Substitutions in a nanobody designed against an Smr domain-containing protein

Target, Smr domain-containing protein: MLSLDLHPIFRNNRDIELALRQFLFRANHSGERVVEIIPGKGSGRLKARVLAFLDQKHIRRLYVRREVDAGNTGRILIYFQ

Starting nanobody, numbered sequentially along the chain: QVQLVESGGGLVQAGGSLRLSCTASGRPISLYVMAWFRQAPGKERDRVSAIIDIINKTWYHDSVKGRFTISRDNAKNTVYLQMNSLKPEDTAVYYCAANPRVSFDDYYGNDYWGQGTQVTVSS

In silico complex, binder last:
Amino acid sequence: MLSLDLHPIFRNNRDIELALRQFLFRANHSGERVVEIIPGKGSGRLKARVLAFLDQKHIRRLYVRREVDAGNTGRILIYFQ
Amino acid sequence: QVQLVESGGGLVQAGGSLRLSCTASGRPISLYVMAWFRQAPGKERDRVSAIIDIINKTWYHDSVKGRFTISRDNAKNTVYLQMNSLKPEDTAVYYCAANPRVSFDDYYGNDYWGQGTQVTVSS
């Protein structure tokens, strides 16, 4: 399963946004069924930012649904089918 | 599943140059963190360089910084390592690796490896 781990390498807001955009576009075009994004467990601010990014209209049309893993609150699953 | 095949190794005099290639099949290299590792006799396998394609960032071990350059050609599904100003201590088997997890924290978690190519630098 393809995975984007945002902890702790992406300290720069520009790098985070670029990584999220490129990861989702490439996962969509590669025919992935599900991928994960790991924002880390800090204050939840990065997680909230990831969720807000996923709600943008042009991003939302790349995937079918998302969910936070109930067993791992630091992980967001993105389903393309 | 991605398969990796390295080439370009050989014998070279100190101060010389080599260019290693790693050609992938099965999956686009743009999906992975691509890296070069090396292992000298009696030593552990060490990470030499990496490229995170999605944010166009590279990383180099301090011992090769300024001498080695990692690059990619996504159309050819190939990653390169240009090695300049080679030293005898660069002698090793060089491995190409692919990690489906985009992170620098877990470098030893690479899922896919090439067979390796020998680089020998003589005095």
């Amino acid at each position: 399963m393809l995975s984007l781990d945002l902890h702790p390498i992406f300290r720069n807001n520009r790098d985070i946004e670029l990584a999220l955009r490129q990861f989702l576009f490439r996962a969509n075009h590669s025919g992935e069924r599900v991928v994960e994004i790991i924002p880390g467990k800090g204050s939840g601010r990065l997680k909230a930012r990831v969720l807000a990014f996923l709600d943008q209209k042009h991003i939302r049309r790349l995937y079918v649904r998302r969910e936070v893993d109930a067993g791992n609150t630091g992980r967001i699953l993105i389903y393309f089918q | 599943q991605v398969q990796l095949v390295e080439s370009g190794g050989g014998l070279v005099q100190a101060g010389g140059s080599l260019r290693l290639s790693c050609t992938a099949s099965g999956r686009p290299i743009s999906l992975y963190v691509m890296a070069w590792f090396r292992q000298a006799p009696g030593k552990e396998r060490d990470r030499v360089s990496a490229i995170i394609d999605i944010i166009n960032k590279t990383w180099y071990h301090d011992s090769v910084k300024g001498r080695f350059t990692i690059s990619r050609d996504n159309a050819k599904n190939t990653v390169y390592l240009q090695m300049n100003s080679l030293k005898p201590e660069d002698t090793a088997v060089y491995y190409c690796a692919a990690n489906p997890r985009v992170s620098f924290d877990d470098y030893y978690g690479n899922d896919y490896w090439g067979q390796g190519t020998q680089v020998t630098v003589s005095s």

All structures and binding effects described here were predicted computationally, and none is an experimental finding.

(1) Predicted binding by the P100S/D105F variant surpassed that of the starting design. In CDR3, Ser100 kept the proline's backbone hydrogen bond to target Ser3 and added contact with target Leu2, whereas Phe105 lost the aspartate's contacts with target Pro8 and Ile9. Binder Tyr32 and Phe104 gained contact with target Leu2 and Pro8, respectively, while binder Leu31 left target Ser30. Removing the rigid proline may have let the loop settle, but neither substitution was tested alone. This variant became the incumbent.

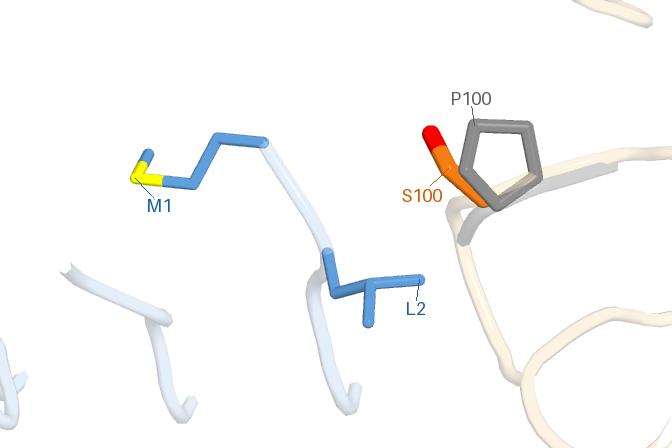
P100S near target Met1 and Leu2, with the old side chain in gray, the new one in orange and target residues in blue. Only one of the repeated predictions is pictured each time, with dashes for its possible hydrogen bonds; the discussion ignores those that don't recur across predictions.

(2) S30D with D53T weakened predicted binding, and the incumbent was retained. Both positions faced Arg26 on a target helix. In CDR1, Asp30 exchanged the serine's backbone hydrogen bond for a salt bridge, while in CDR2, Thr53 lost the aspartate's salt bridge. Binder Ile54 also lost contact with that arginine, and binder Phe104 with target Pro8. The relocated charge apparently could not replace the original arrangement.

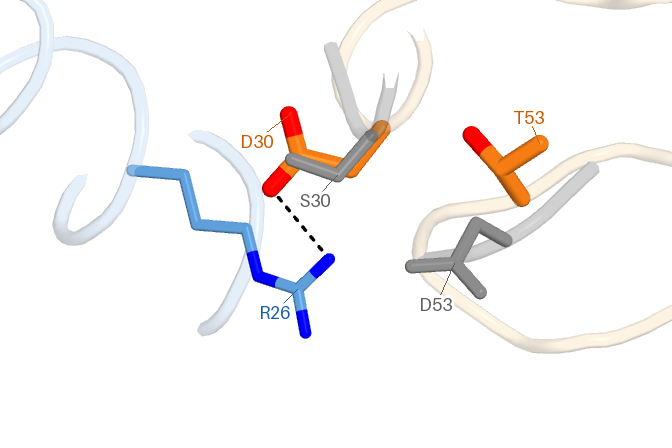
S30D and D53T beside target Arg26.

(3) For the binder carrying L31R and F104I, the modelled association was strongly disfavored relative to the incumbent. Leu31 had lain against target Leu2 and Arg26, and Phe104 against target Pro8 and Ile9, but the variant could not be placed reliably. An arginine beside target Arg26 may have been repelled, and isoleucine may have covered the target loop less well than an aromatic ring.

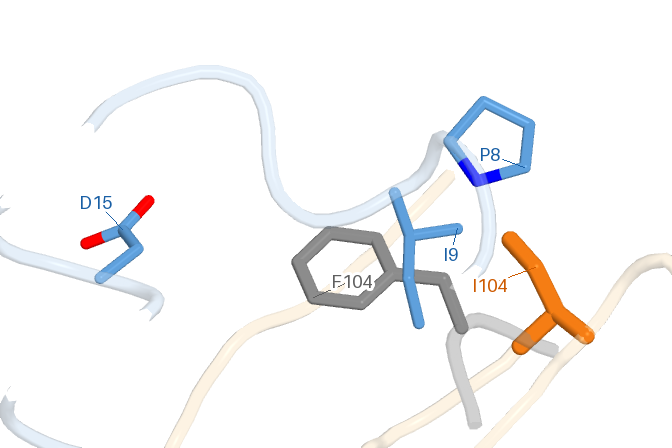
F104I near target Pro8, Ile9 and Asp15.

(4) Adding S30V and V102N was predicted to make binding weaker. Val30 preserved the backbone hydrogen bond to target Arg26 but no longer packed against it. Asn102 still touched target Leu4, although a hydrogen bond to the backbone of target Ser3 replaced the valine's backbone pairing with Ser3 and Asp5. Binder Ser100 and Phe104 also left target Leu2 and Pro8, respectively. Asparagine favors strand conformations less than valine, which may have contributed.

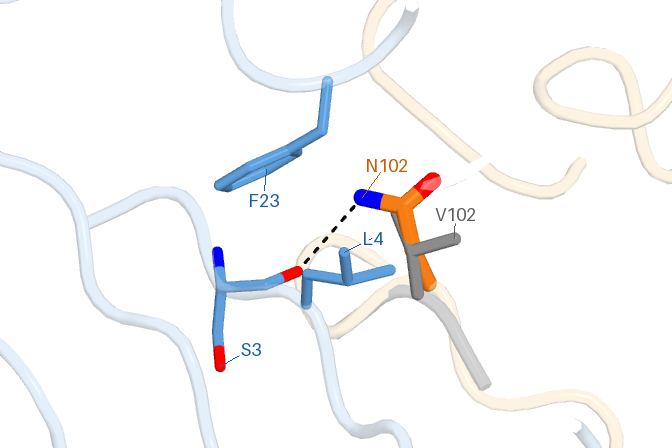
V102N near target Ser3, Leu4 and Phe23.

(5) When R27M was tried, computed binding dropped sharply. Arg27 in CDR1 had formed a salt bridge with Glu32 in a target loop, and no dependable complex emerged with methionine, which is long and flexible but uncharged. Because this substitution came alone, it suggested that the charge pair was an important anchor.

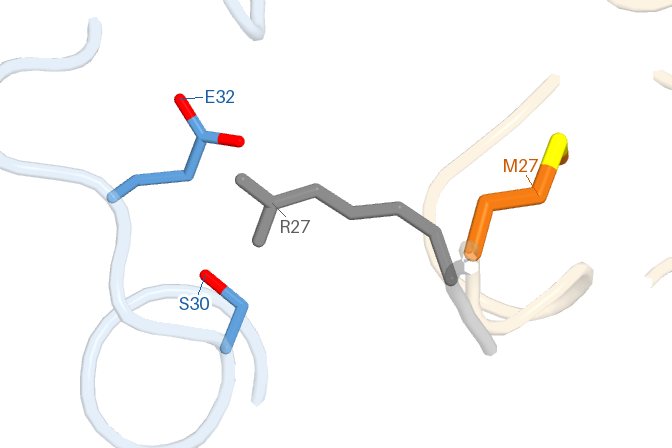
R27M near target Ser30 and Glu32.

(6) The I29L/F104P variant was predicted to be probably looser than the incumbent. Binder position 29 made no stable contact with either side chain. Pro104 retained target Ile9 but lost Pro8, which binder Phe105 now touched. Binder Leu31 and Arg101 also reached target Ser30 and Asp5, respectively. These gains may not have offset the missing ring, although Leu29 could also have altered CDR1 internally.

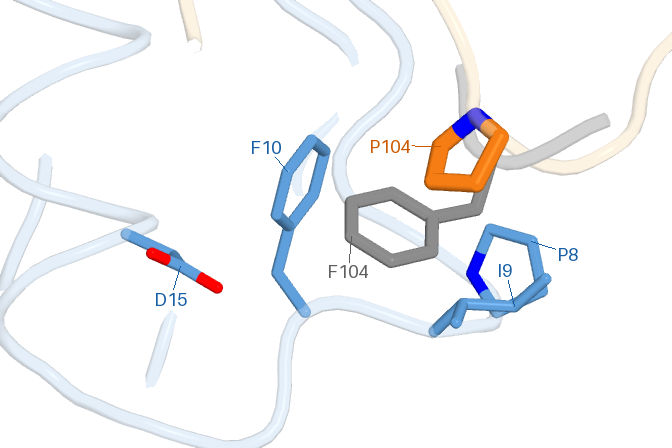
F104P near target Pro8, Ile9, Phe10 and Asp15.

(7) Predicted binding by the Y32A/F104M variant trailed that of the incumbent by a wide margin. Binder Tyr32 had rested on target Leu2, and Phe104 on target Pro8 and Ile9. With both rings removed, the binding orientation became uncertain. A loss of nonpolar packing was a plausible cause, but it could not be assigned to either position.

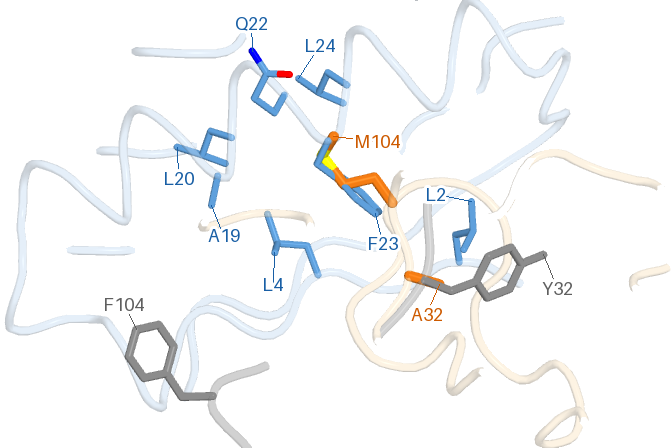
F104M and Y32A, laid onto the earlier design's pose, with target residues including Leu2, Leu4, Ala19 and Phe23.

(8) I54S with R101F greatly weakened predicted binding. Ile54 in CDR2 had covered Ala19, Gln22 and Arg26 along one face of the target helix, and Arg101 in CDR3 had touched target Ser3. No convincing bound structure was obtained. Serine was probably too small and polar for that helical face, though Phe101 may have shared responsibility.

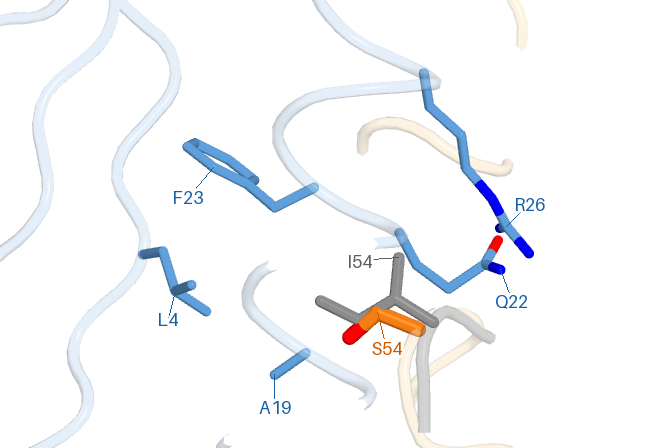
I54S, laid onto the earlier design's pose, with target Leu4, Ala19, Gln22, Phe23 and Arg26.

(9) For the binder carrying I55Q, the computed association was heavily disfavored relative to the incumbent. Ile55 in CDR2 had packed against Leu18 and Ala19 of the target helix, whereas the glutamine variant had no well-defined placement. This isolated change suggested that the hydrophobic patch poorly accommodated a polar amide, which is costly to bury without hydrogen-bonding partners.

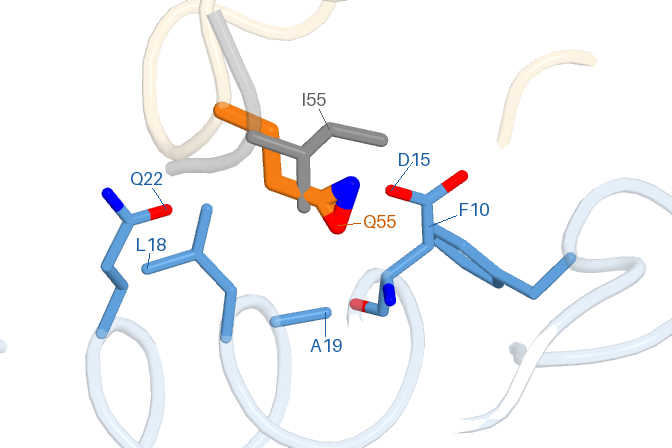
I55Q near target Phe10, Asp15, Leu18, Ala19 and Gln22.

(10) Adding V102H and S103N was predicted to make binding tighter. His102 preserved the backbone pairing with target Ser3 and Asp5 and the contact with Leu4, while reaching target Phe23 and adding a hydrogen bond to the Ser3 backbone. Asn103 lay against target Asp5, as the serine had. Binder Leu31 and Ile55 gained contact with target Ser30 and Asp15, respectively. The imidazole may have better filled the space between strand and helix, but its effect was not isolated. Both substitutions entered the incumbent.

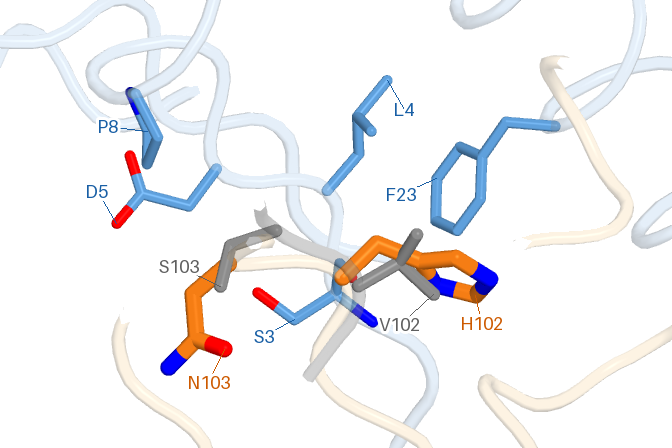
V102H and S103N near target Ser3, Leu4, Asp5, Pro8 and Phe23.

(11) When N99S was tried, modelled binding rose, and the substitution was carried forward. Neither asparagine nor serine at this CDR3 position touched the target consistently, so the contacts did not explain the gain. An indirect effect on loop shape was possible.

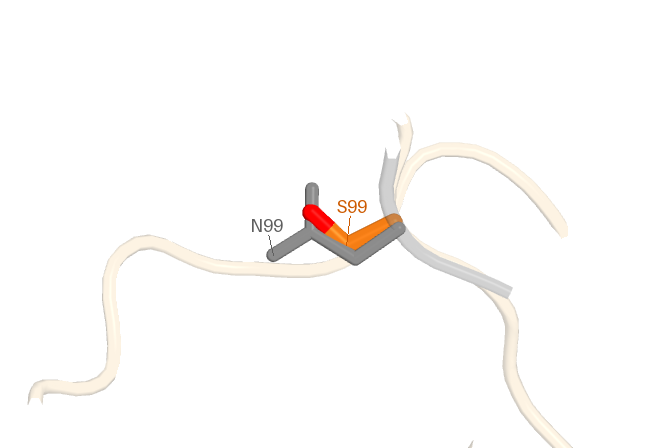
N99S, with no target residue close enough to be drawn.

(12) The Y32N/S100D variant was predicted to be probably much looser than the incumbent. Binder Tyr32 had only grazed target Leu2, while Ser100 had packed against that leucine and paired with the backbone of target Ser3. The variant gave no trustworthy complex. Placing a carboxylate beside the leucine, removing the nearby aromatic ring, or both may have disturbed this region.

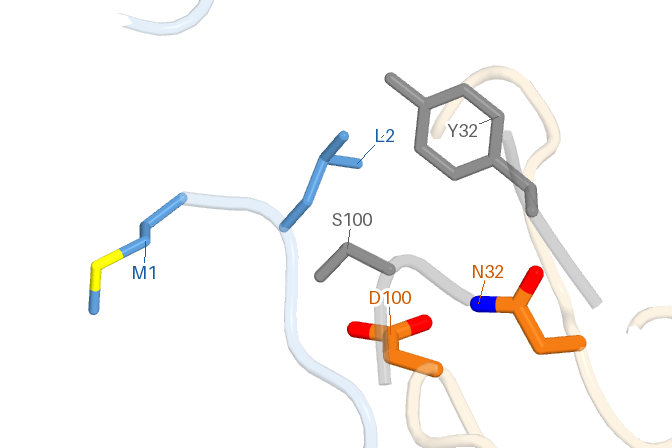
S100D and Y32N near target Met1 and Leu2.

(13) Computed binding by the I54Q/F104A variant fell far behind that of the incumbent. Binder Ile54 had contacted target Ala19, Gln22 and Arg26, and Phe104 by this stage spanned target Leu4, Pro8 and Ile9. The new contacts could not be determined with confidence. One side chain became polar and the other much smaller, so hydrophobic packing may have suffered at both sites.

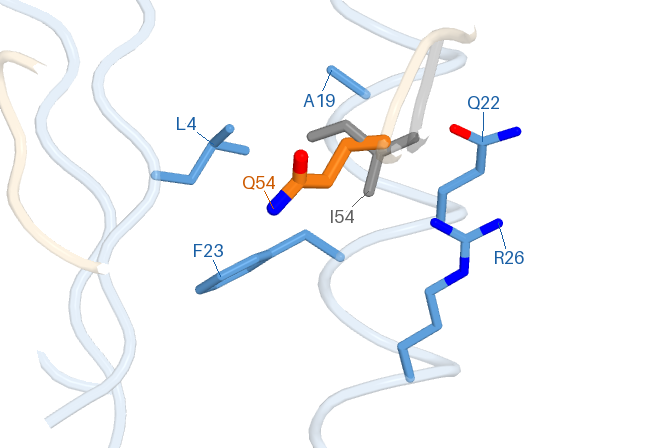
I54Q near target Leu4, Ala19, Gln22, Phe23 and Arg26.

(14) R101S with Y108N severely weakened predicted binding and left the bound arrangement unresolved. Binder Arg101 had made only marginal contact with target Ser3, and Tyr108 had no persistent target contact. The contacts therefore did not account for so large a loss; either residue might instead have supported the conformation of CDR3.

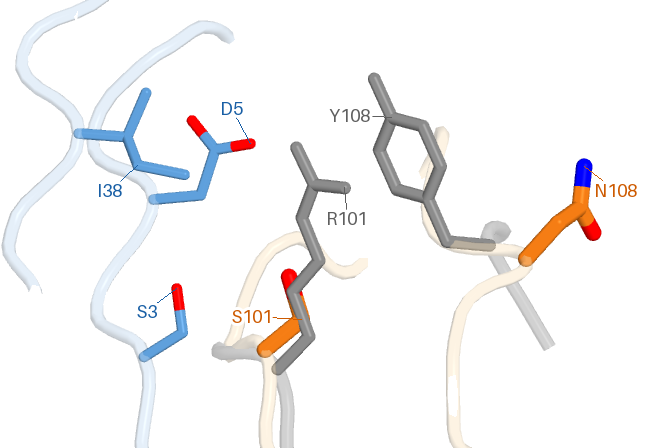
R101S and Y108N with target Ser3, Asp5 and Ile38.

(15) For the binder carrying K57R, the predicted association was on par with the incumbent, which was retained with its lysine. Arg57 in CDR2 formed a salt bridge with target Asp15 just as Lys57 had, suggesting that either long, positively charged side chain could serve there.

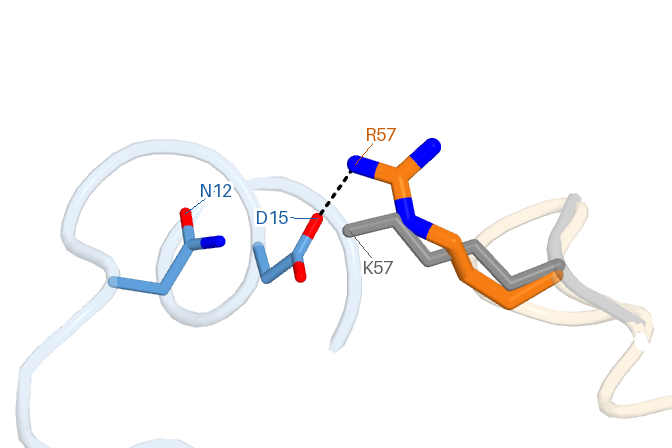
K57R near target Asn12 and Asp15.

(16) Adding H102I and F104P was predicted to make binding much weaker. Ile102 reproduced the histidine's backbone pairing and its contacts with target Leu4 and Phe23, whereas Pro104 kept target Ile9 but lost Leu4 and Pro8. Binder Lys57 lost its salt bridge to target Asp15, and Ile55 exchanged target Asp15 and Leu18 for Phe10. A new hydrogen bond from binder Asn103 to target Asp5 and contact between binder Phe105 and target Ile9 did not compensate. Proline was a plausible contributor, as in variant 6, but a cost from Ile102 could not be excluded.

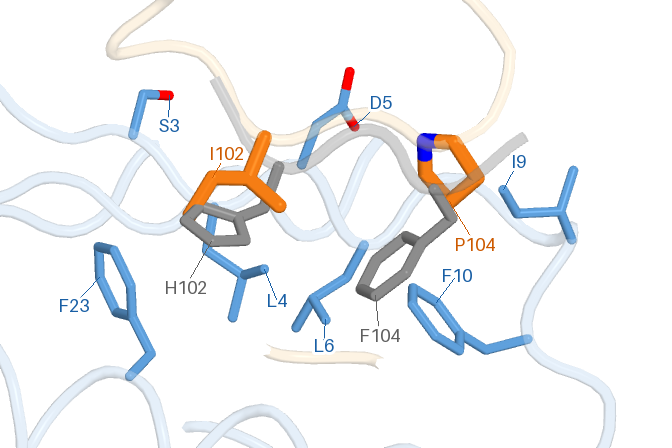
H102I and F104P near target residues including Ser3, Leu4, Asp5, Ile9 and Phe23.

The best design overall was variant 11, which carried N99S, P100S, V102H, S103N and D105F, all in CDR3. Its interface was modelled with confidence, and its predicted binding was far better than that of the starting nanobody.

Final sequence: QVQLVESGGGLVQAGGSLRLSCTASGRPISLYVMAWFRQAPGKERDRVSAIIDIINKTWYHDSVKGRFTISRDNAKNTVYLQMNSLKPEDTAVYYCAASSRHNFFDYYGNDYWGQGTQVTVSS

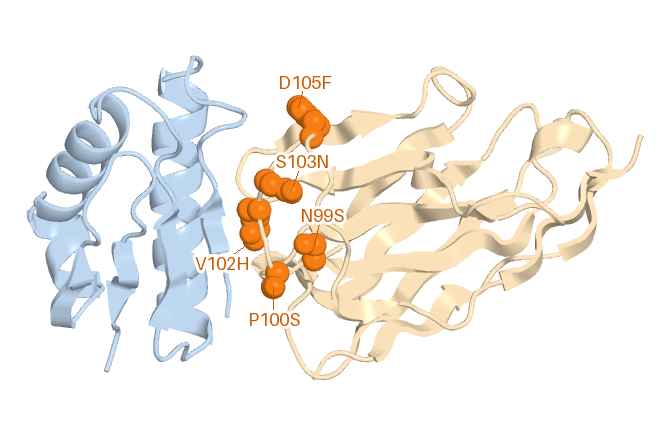
The whole final complex, with the target in pale blue, the binder in pale orange and side chains that differ from the start as orange spheres.

Along the target's N-terminal strand, the predictions favored a CDR3 that paired its backbone with target Ser3 and Asp5 through binder positions 100 and 102. The preferred loop had serine at 99 and 100, histidine at 102 reaching target Leu4 and Phe23, and phenylalanine at 104 covering target Leu4, Pro8 and Ile9. Of the accepted substitutions, only N99S was tested alone. On the target helix, the favored binder kept aliphatic side chains at 31, 54 and 55, with binder Ser30 hydrogen bonded to target Arg26. Complementary charges bordered this surface: binder Arg27 for target Glu32, binder Asp53 for target Arg26, and lysine or arginine at binder position 57 for target Asp15.

The predictions argued most directly against removing the charge at binder position 27 or placing a polar amide at 55. Paired substitutions gave less specific grounds for avoiding polar residues at 54, a positive charge at 31, a negative charge at 100, asparagine at 102, and loss of the aromatic ring at 104. They also favored leaving binder Tyr32, Arg101 and Tyr108 in place, although these made little or no contact with the target.